Scientist: The target is a putative quinol monooxygenase from Micrococcales, possibly just one domain of it. Its sequence is MEHVDLIAAIDVTPGEVDAVRDLLAQYAEEVRSEAGNLRFEVYAADGEPSRILVVERYEDPAAFEVHLADPRNAAFNAALEDVLDGAGSRLTMLRRLV

The starting binder is a nanobody: QVQLQESGGGLVQAGGSLRLSCAASGRTFSINYMGWFRQAPGKEREFVAAVMWYVGTTYNADSVKGRFTISRDNAKNTVSLQMNSLKPEDTAVYYCAALLLGSADYLNMKYWGQGTQVTVSS

The predicted pose of the binder on its target:
């Protein structure tokens, strides 16, 4: 199994949560339309509405490369940075243990 | 904005080894690829090696394959180039480079360090 698993963490400035949620809702539809995307689920940490976590899975490293090179990815990241005054998402690549 | 700082250059005898390091700072979350290029006097800058930042896939120019190894350390925001079996023709200024999210064209990197000199004597 060569799936790529990751979590994207976004710490949202208080007052900007609605704007970031709207950006993510639109972007999630675009990502889910990618042939190689197997999971794109957006959560807020329970009790911490400004701490957004996105759980992602791609079919393989090539599928993830397509995702990261997609102009829509760059456009989303630019919009996010604009809303968050230069902050963005932090990606943590995951390795399955069980 | 991403800032890149190379270290580890110097003078080495043919057949020897050298390790270059490059520290990235600034908006490092936007990095998709990091890599090394080199430029010898009177020649155009040429690709040496690249690594895909998050998944770790590496690419090497044919002229250095089997001799040079690129690696990255995401926690320290660094990329390294291990250079073995060095030849006089490897003499050049070596540049660290980075390509941001939204492109996979690692032969056309966007951010560049100042360069570090590597000199291989016969």
């Amino acid at each position: 199994m060569e799936h790529v698993d990751l979590i994207a963490a976004i710490d949202v400035t208080p007052g900007e949560v609605d704007a970031v949620r709207d950006l993510l809702a639109q972007y999630a539809e675009e990502v889910r339309s990618e042939a190689g995307n197997l999971r794109f689920e957006v959560y807020a940490a329970d009790g911490e509405p400004s701490r957004i976590l996105v759980v992602e899975r791609y079919e393989d490293p090539a599928a993830f490369e397509v995702h990261l090179a997609d102009p829509r990815n760059a456009a989303f990241n630019a919009a996010l940075e604009d809303v968050l005054d230069g902050a963005g998402s932090r990606l943590t690549m995951l390795r399955r243990l069980v | 904005q991403v800032q890149l700082q190379e270290s580890g250059g110097g003078l080495v005898q043919a057949g020897g080894s050298l390790r270059l390091s490059c520290a990235a700072s600034g908006r490092t979350f936007s990095i998709n690829y990091m890599g090394w290029f080199r430029q010898a006097p009177g020649k155009e800058r040429e690709f040496v090696a690249a690594v895909m930042w998050y998944v770790g896939t590496t690419y090497n120019a044919d002229s250095v394959k089997g001799r040079f190894t690129i690696s990255r350390d995401n926690a320290k925001n660094t990329v390294s180039l291990q250079m073995n079996s060095l030849k006089p023709e490897d003499t050049a200024v070596y540049y660290c480079a980075a390509l941001l999210l939204g492109s996979a064209d690692y032969l056309n990197m966007k951010y560049w360090g100042q360069g570090t000199q590597v000199t291989v004597s016969s």

Where does it sit?

Colleague: Against a helical stretch of the target that includes Phe64, Glu65 and Leu68, and nearby strand residues Leu91 and Met93. Numbering is sequential along each chain. All structures and binding outcomes here are computed, and none is backed by experiment.

Scientist: The binder's Phe29, in CDR1, rests against the target's Glu81. What does Phe29 to Tyr do?

Colleague: Predicted binding is about unchanged. The tyrosine hydrogen-bonds to the target's Gly86 backbone and lies against Gly88, apparently an even trade. The starting design remains the template, the best so far, on which each variant is built.

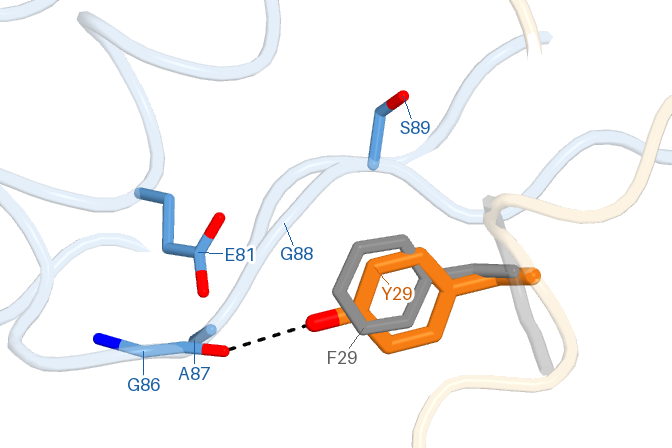
Phe29 to Tyr near the target's Glu81, Gly86 and Gly88, with the old side chain gray, the new one orange and target residues blue. Throughout, dashed lines are the polar contacts of just the one model drawn; the text follows the consensus of the predictions, so the two can differ.

Scientist: Asn32, also in CDR1, contacts the target's Leu68. What about Asn32 to Tyr?

Colleague: That is predicted to diminish binding sharply, and no reliable pose emerges. The ring may be too bulky so close to the helix.

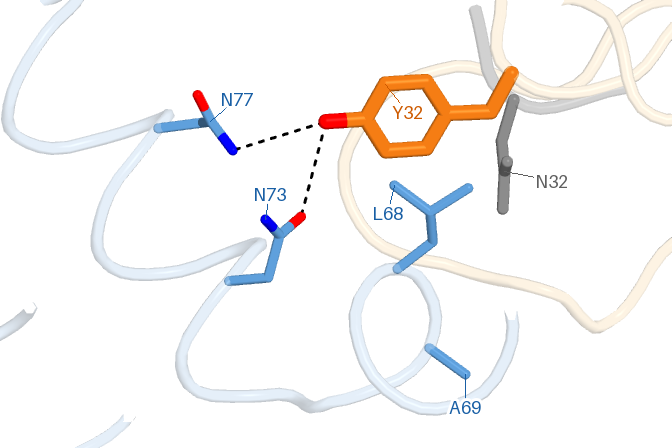
Asn32 to Tyr, with the target's Leu68, Ala69, Asn73 and Asn77.

Scientist: And Phe29 to Ser, removing the ring that meets Glu81?

Colleague: It makes little difference to predicted binding. Serine only grazes the target's Ser89, while the binder's Tyr54 picks up Leu68. The ring seems dispensable, but the template stays.

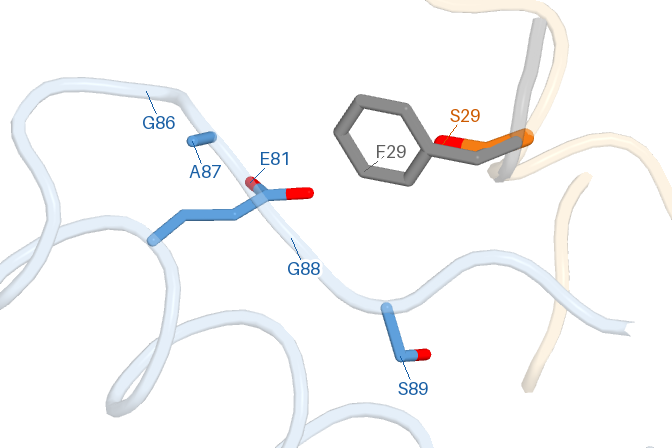
Phe29 to Ser, with the target's Glu81 and Ser89.

Scientist: The binder's Tyr33, in CDR1, hydrogen-bonds to the target's Glu65. How does Tyr33 to Arg fare?

Colleague: The mutation is predicted to diminish binding greatly, leaving the pose uncertain. Arginine can pair with glutamate, but probably cannot replace a rigid ring holding a hydroxyl in place.

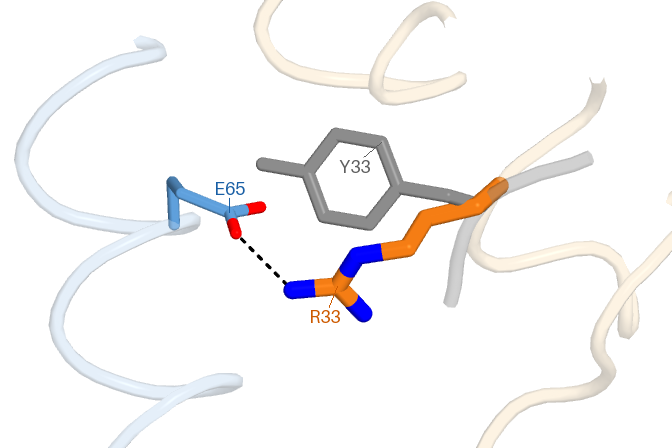
Tyr33 to Arg, with the target's Glu65.

Scientist: In CDR3, Gly102 makes a backbone-to-backbone hydrogen bond with the target's Leu68. What about Gly102 to Ala?

Colleague: Even that methyl group is predicted to diminish binding severely, with no dependable placement of the binder. The loop may need glycine's close approach or its unusual backbone angles.

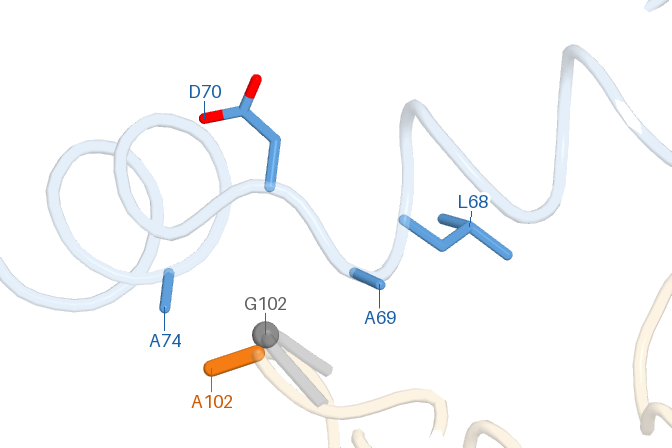
Gly102 to Ala, with the target's Leu68, Ala69, Asp70 and Ala74.

Scientist: Tyr59, in the binder's CDR2, just brushes Glu65. Suppose we take Tyr59 to Arg?

Colleague: Predicted binding holds level, so the template stands. Arginine forms a salt bridge with Glu65, but the cost of shedding water may cancel the attraction.

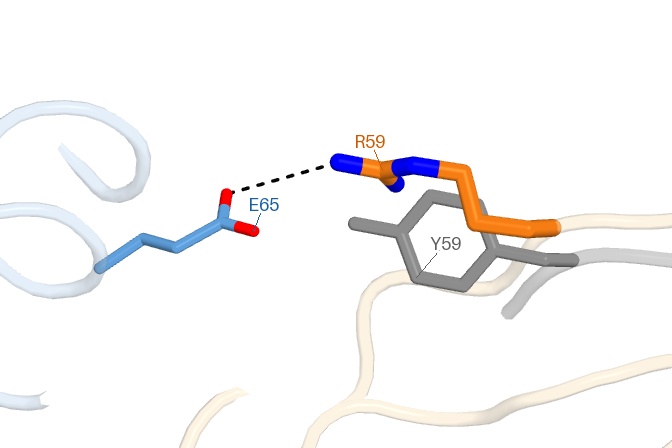
Tyr59 to Arg, with the target's Glu65.

Scientist: Ser103 in CDR3 lightly touches the target's Leu68 and Ala69. What comes of Ser103 to Glu?

Colleague: It is predicted to diminish binding heavily, and the model finds no convincing pose. A longer, negative side chain probably suits neither these nonpolar residues nor the acidic ones nearby.

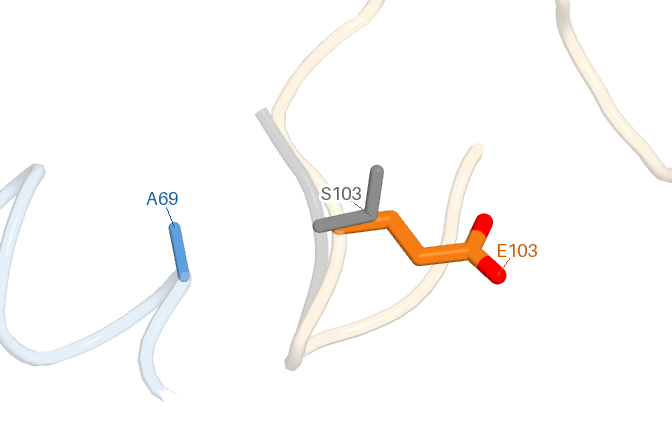
Ser103 to Glu, with the target's Ala69.

Scientist: What about Phe29 to Tyr together with Met52 to Asn? Phe29 meets Glu81, and Met52, in CDR2, leans on Glu65.

Colleague: The pair is predicted to boost binding and becomes the template. Tyr29 hydrogen-bonds to Glu81, and Asn52 still touches Glu65. The binder's Tyr54 gains the target's Phe64 and Leu68, and its Val55 gains Val4. Perhaps the shorter residue lets CDR2 settle closer. Tyr29 alone was neutral, which points to Asn52 or the combination.

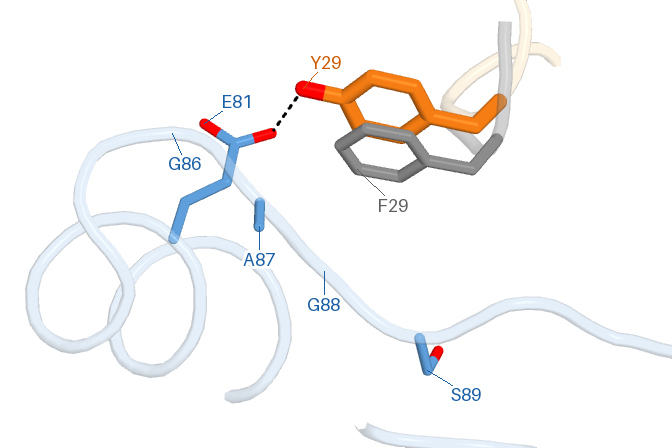
Phe29 to Tyr, with the target's Glu81 and Gly86 through Ser89.

Scientist: Asn32 still sits against Leu68. What about Asn32 to Ser?

Colleague: This variant is predicted to boost binding and takes over as template. Ser32 has no lasting target contact. The binder's Tyr54 and Leu101 leave Leu68, and Gly102 loses its hydrogen bond. In exchange, its Arg27 hydrogen-bonds to the Gly86 backbone, Tyr29 meets Arg90 and Thr57 meets Glu65. A smaller residue may let the binder reseat, which fits the result with tyrosine here.

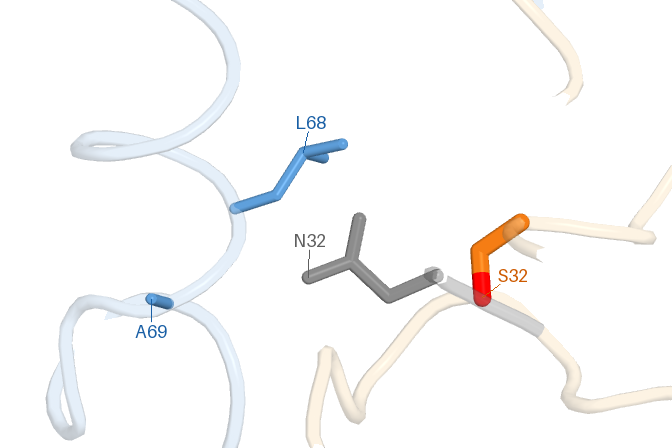
Asn32 to Ser, with the target's Leu68 and Ala69.

Scientist: Asn52 touches Glu65, and Ser103 grazes Leu68. How do Asn52 to Val and Ser103 to Ala do together?

Colleague: They are predicted to diminish binding, so neither is kept. Val52 still touches Glu65, while Ala103 makes no steady contact. The binder's Tyr33 and Tyr59 gain packing on Glu65, but Val55 loses it, Thr57 loses its hydrogen bond there, and Tyr54 leaves Phe64. Branched valine may unsettle CDR2, though either mutation could be responsible.

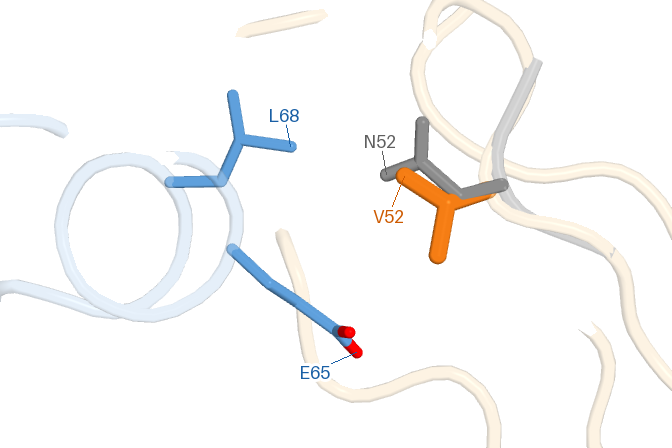
Asn52 to Val, with the target's Glu65 and Leu68.

Scientist: Tyr33 still hydrogen-bonds to Glu65. What does Tyr33 to Arg do in this template?

Colleague: Again it is predicted to diminish binding greatly, with no trustworthy pose. The preference for tyrosine seems to survive the changes around it.

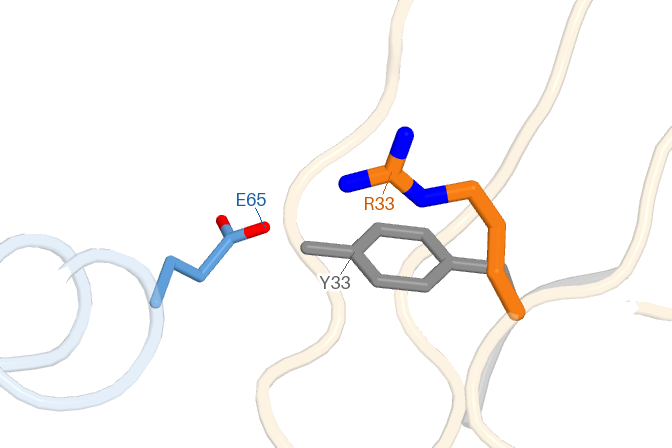
Tyr33 to Arg, with the variant laid onto the earlier design's pose beside the target's Glu65.

Scientist: In CDR3, Ala104 nestles against the target's Leu68 and Ala69, while Leu107 has no regular contact. What about Ala104 to Gly with Leu107 to Arg?

Colleague: Together they are predicted to diminish binding, and the template stays. Neither new residue holds a target contact. Losing alanine's methyl is a plausible cause, but an indirect effect of the arginine is possible too.

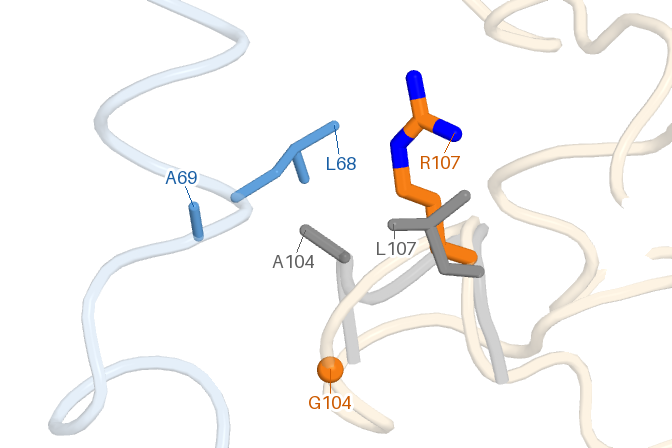
Ala104 to Gly and Leu107 to Arg, with the target's Leu68 and Ala69.

Scientist: Leu99, also in CDR3, has no consistent contact with the target. And Leu99 to Asn?

Colleague: That is predicted to boost binding, giving a new template. Asn99 makes no steady contact either, so contacts don't explain the gain. It might affect the loop's shape.

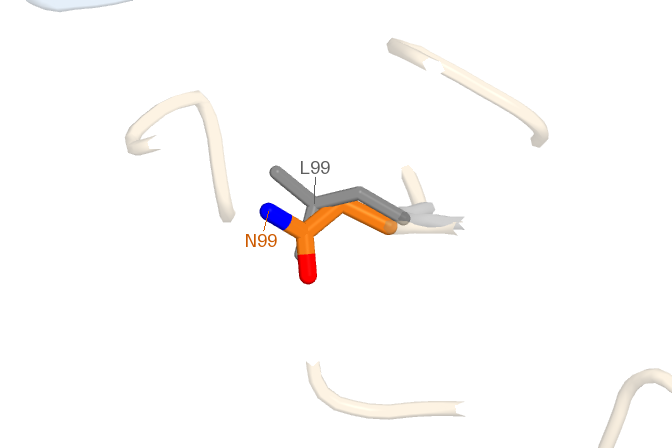
Leu99 to Asn, with no target residue near enough to draw.

Scientist: The binder's Tyr29 now lies on the target's Arg90. What if we revert Tyr29 to Phe?

Colleague: Predicted binding hardly moves. Phenylalanine rests on Ser89 and Arg90, so the hydroxyl appears unnecessary. The template keeps Tyr29.

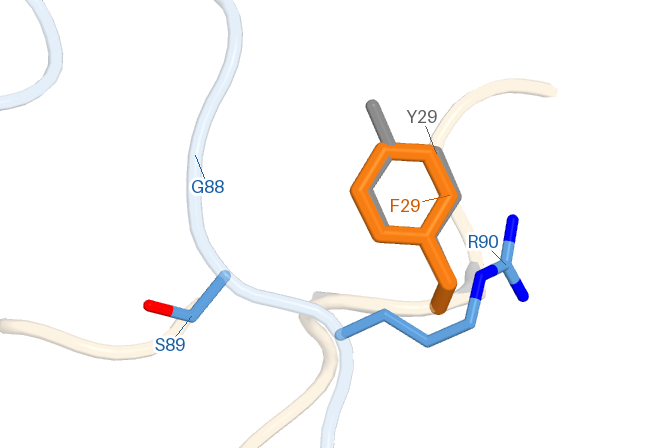
Tyr29 to Phe, with the target's Gly88, Ser89 and Arg90.

Scientist: Tyr33 both hydrogen-bonds to Glu65 and presses against it. What about Tyr33 to Lys?

Colleague: Lysine is predicted to diminish binding drastically, and the pose is unresolved. As with arginine, a flexible positive chain seems a poor substitute for the ring and hydroxyl.

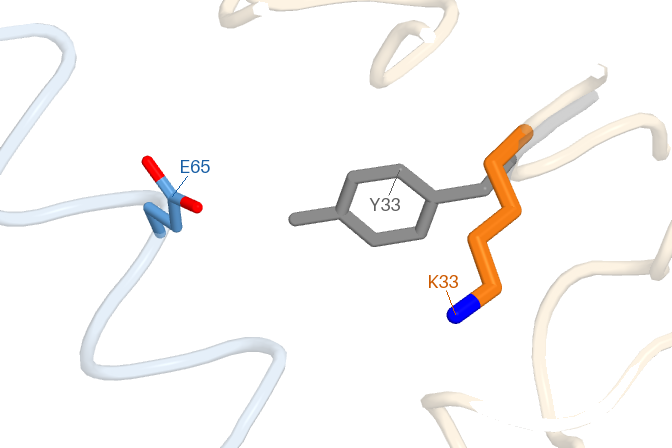
Tyr33 to Lys, with the target's Glu65.

Scientist: Leu101 in CDR3 now contacts the target's Leu91. How does Leu101 to Phe fare?

Colleague: It is predicted to diminish binding substantially. The ring lies against the target's Leu68, Asn73 and Asn77 instead, suggesting that it cannot fit where leucine does and shifts the binder.

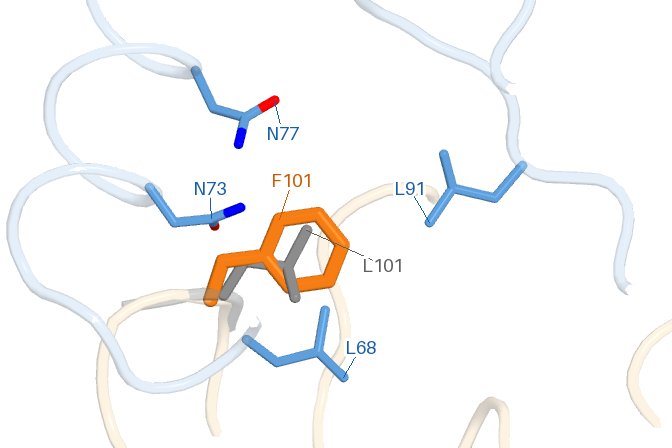
Leu101 to Phe, with the old binder laid onto the new pose near the target's Leu68, Asn73, Asn77 and Leu91.

Scientist: Tyr59 now hydrogen-bonds to Glu65 and packs against it, and Ala104 sits on Leu68 and Ala69. What about Tyr59 to Asn with Ala104 to Tyr?

Colleague: The combination is predicted to diminish binding steeply. Asn59 loses hold of Glu65, and Tyr104 keeps only Ala69. Short reach at one position and crowding at the other could both contribute.

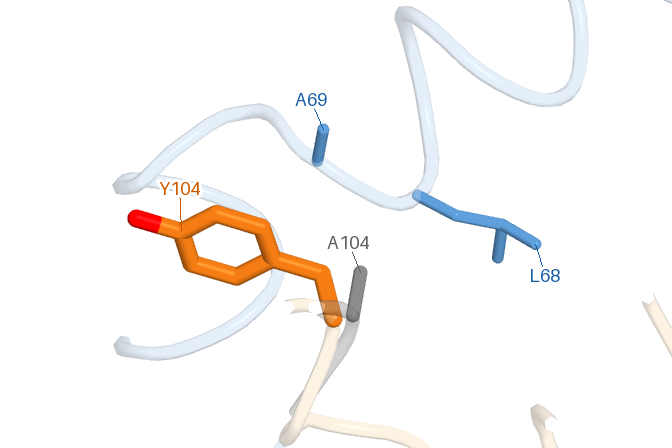
Ala104 to Tyr, with the target's Leu68 and Ala69.

Scientist: So which design is best overall?

Colleague: The template carrying Phe29 to Tyr, Asn32 to Ser, Met52 to Asn and Leu99 to Asn. Together these are predicted to boost binding greatly over the start, with a confidently modelled interface. Its sequence is QVQLQESGGGLVQAGGSLRLSCAASGRTYSISYMGWFRQAPGKEREFVAAVNWYVGTTYNADSVKGRFTISRDNAKNTVSLQMNSLKPEDTAVYYCAANLLGSADYLNMKYWGQGTQVTVSS

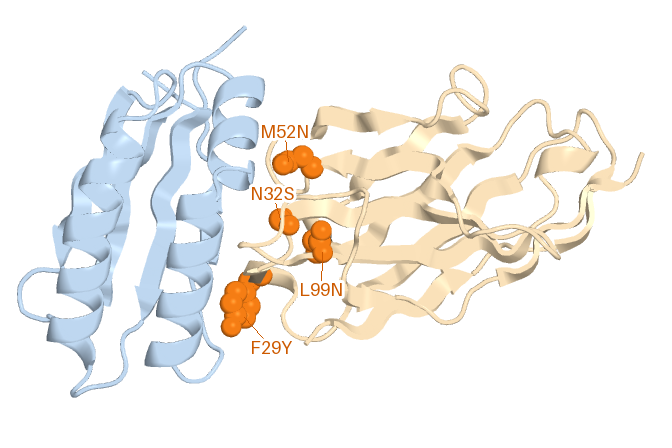
The final complex, with the target pale blue, the binder pale orange and side chains that differ from the start as orange spheres.

Scientist: What does this target want from a binder?

Colleague: The predictions favor surrounding the target's Glu65 with neutral hydrogen-bond donors, here Tyr33, Thr57 and Tyr59, with compact Asn52 alongside. Nonpolar surfaces carry much of the rest. The binder's Tyr54 covers Phe64, Leu91 and Met93, while Val55 meets Val4, Pro61 and Phe64. Leu101 fits against Leu91, and small Ala104 against Leu68 and Ala69.

On the binder, they also favor serine at 32, asparagine at 99 and glycine at 102, though that glycine was only changed while it still had its hydrogen bond. Position 29 is tolerant, and arginine at 59 brings no clear gain. They argue against arginine or lysine at 33, aromatic rings at 32 or 101, and glutamate at 103.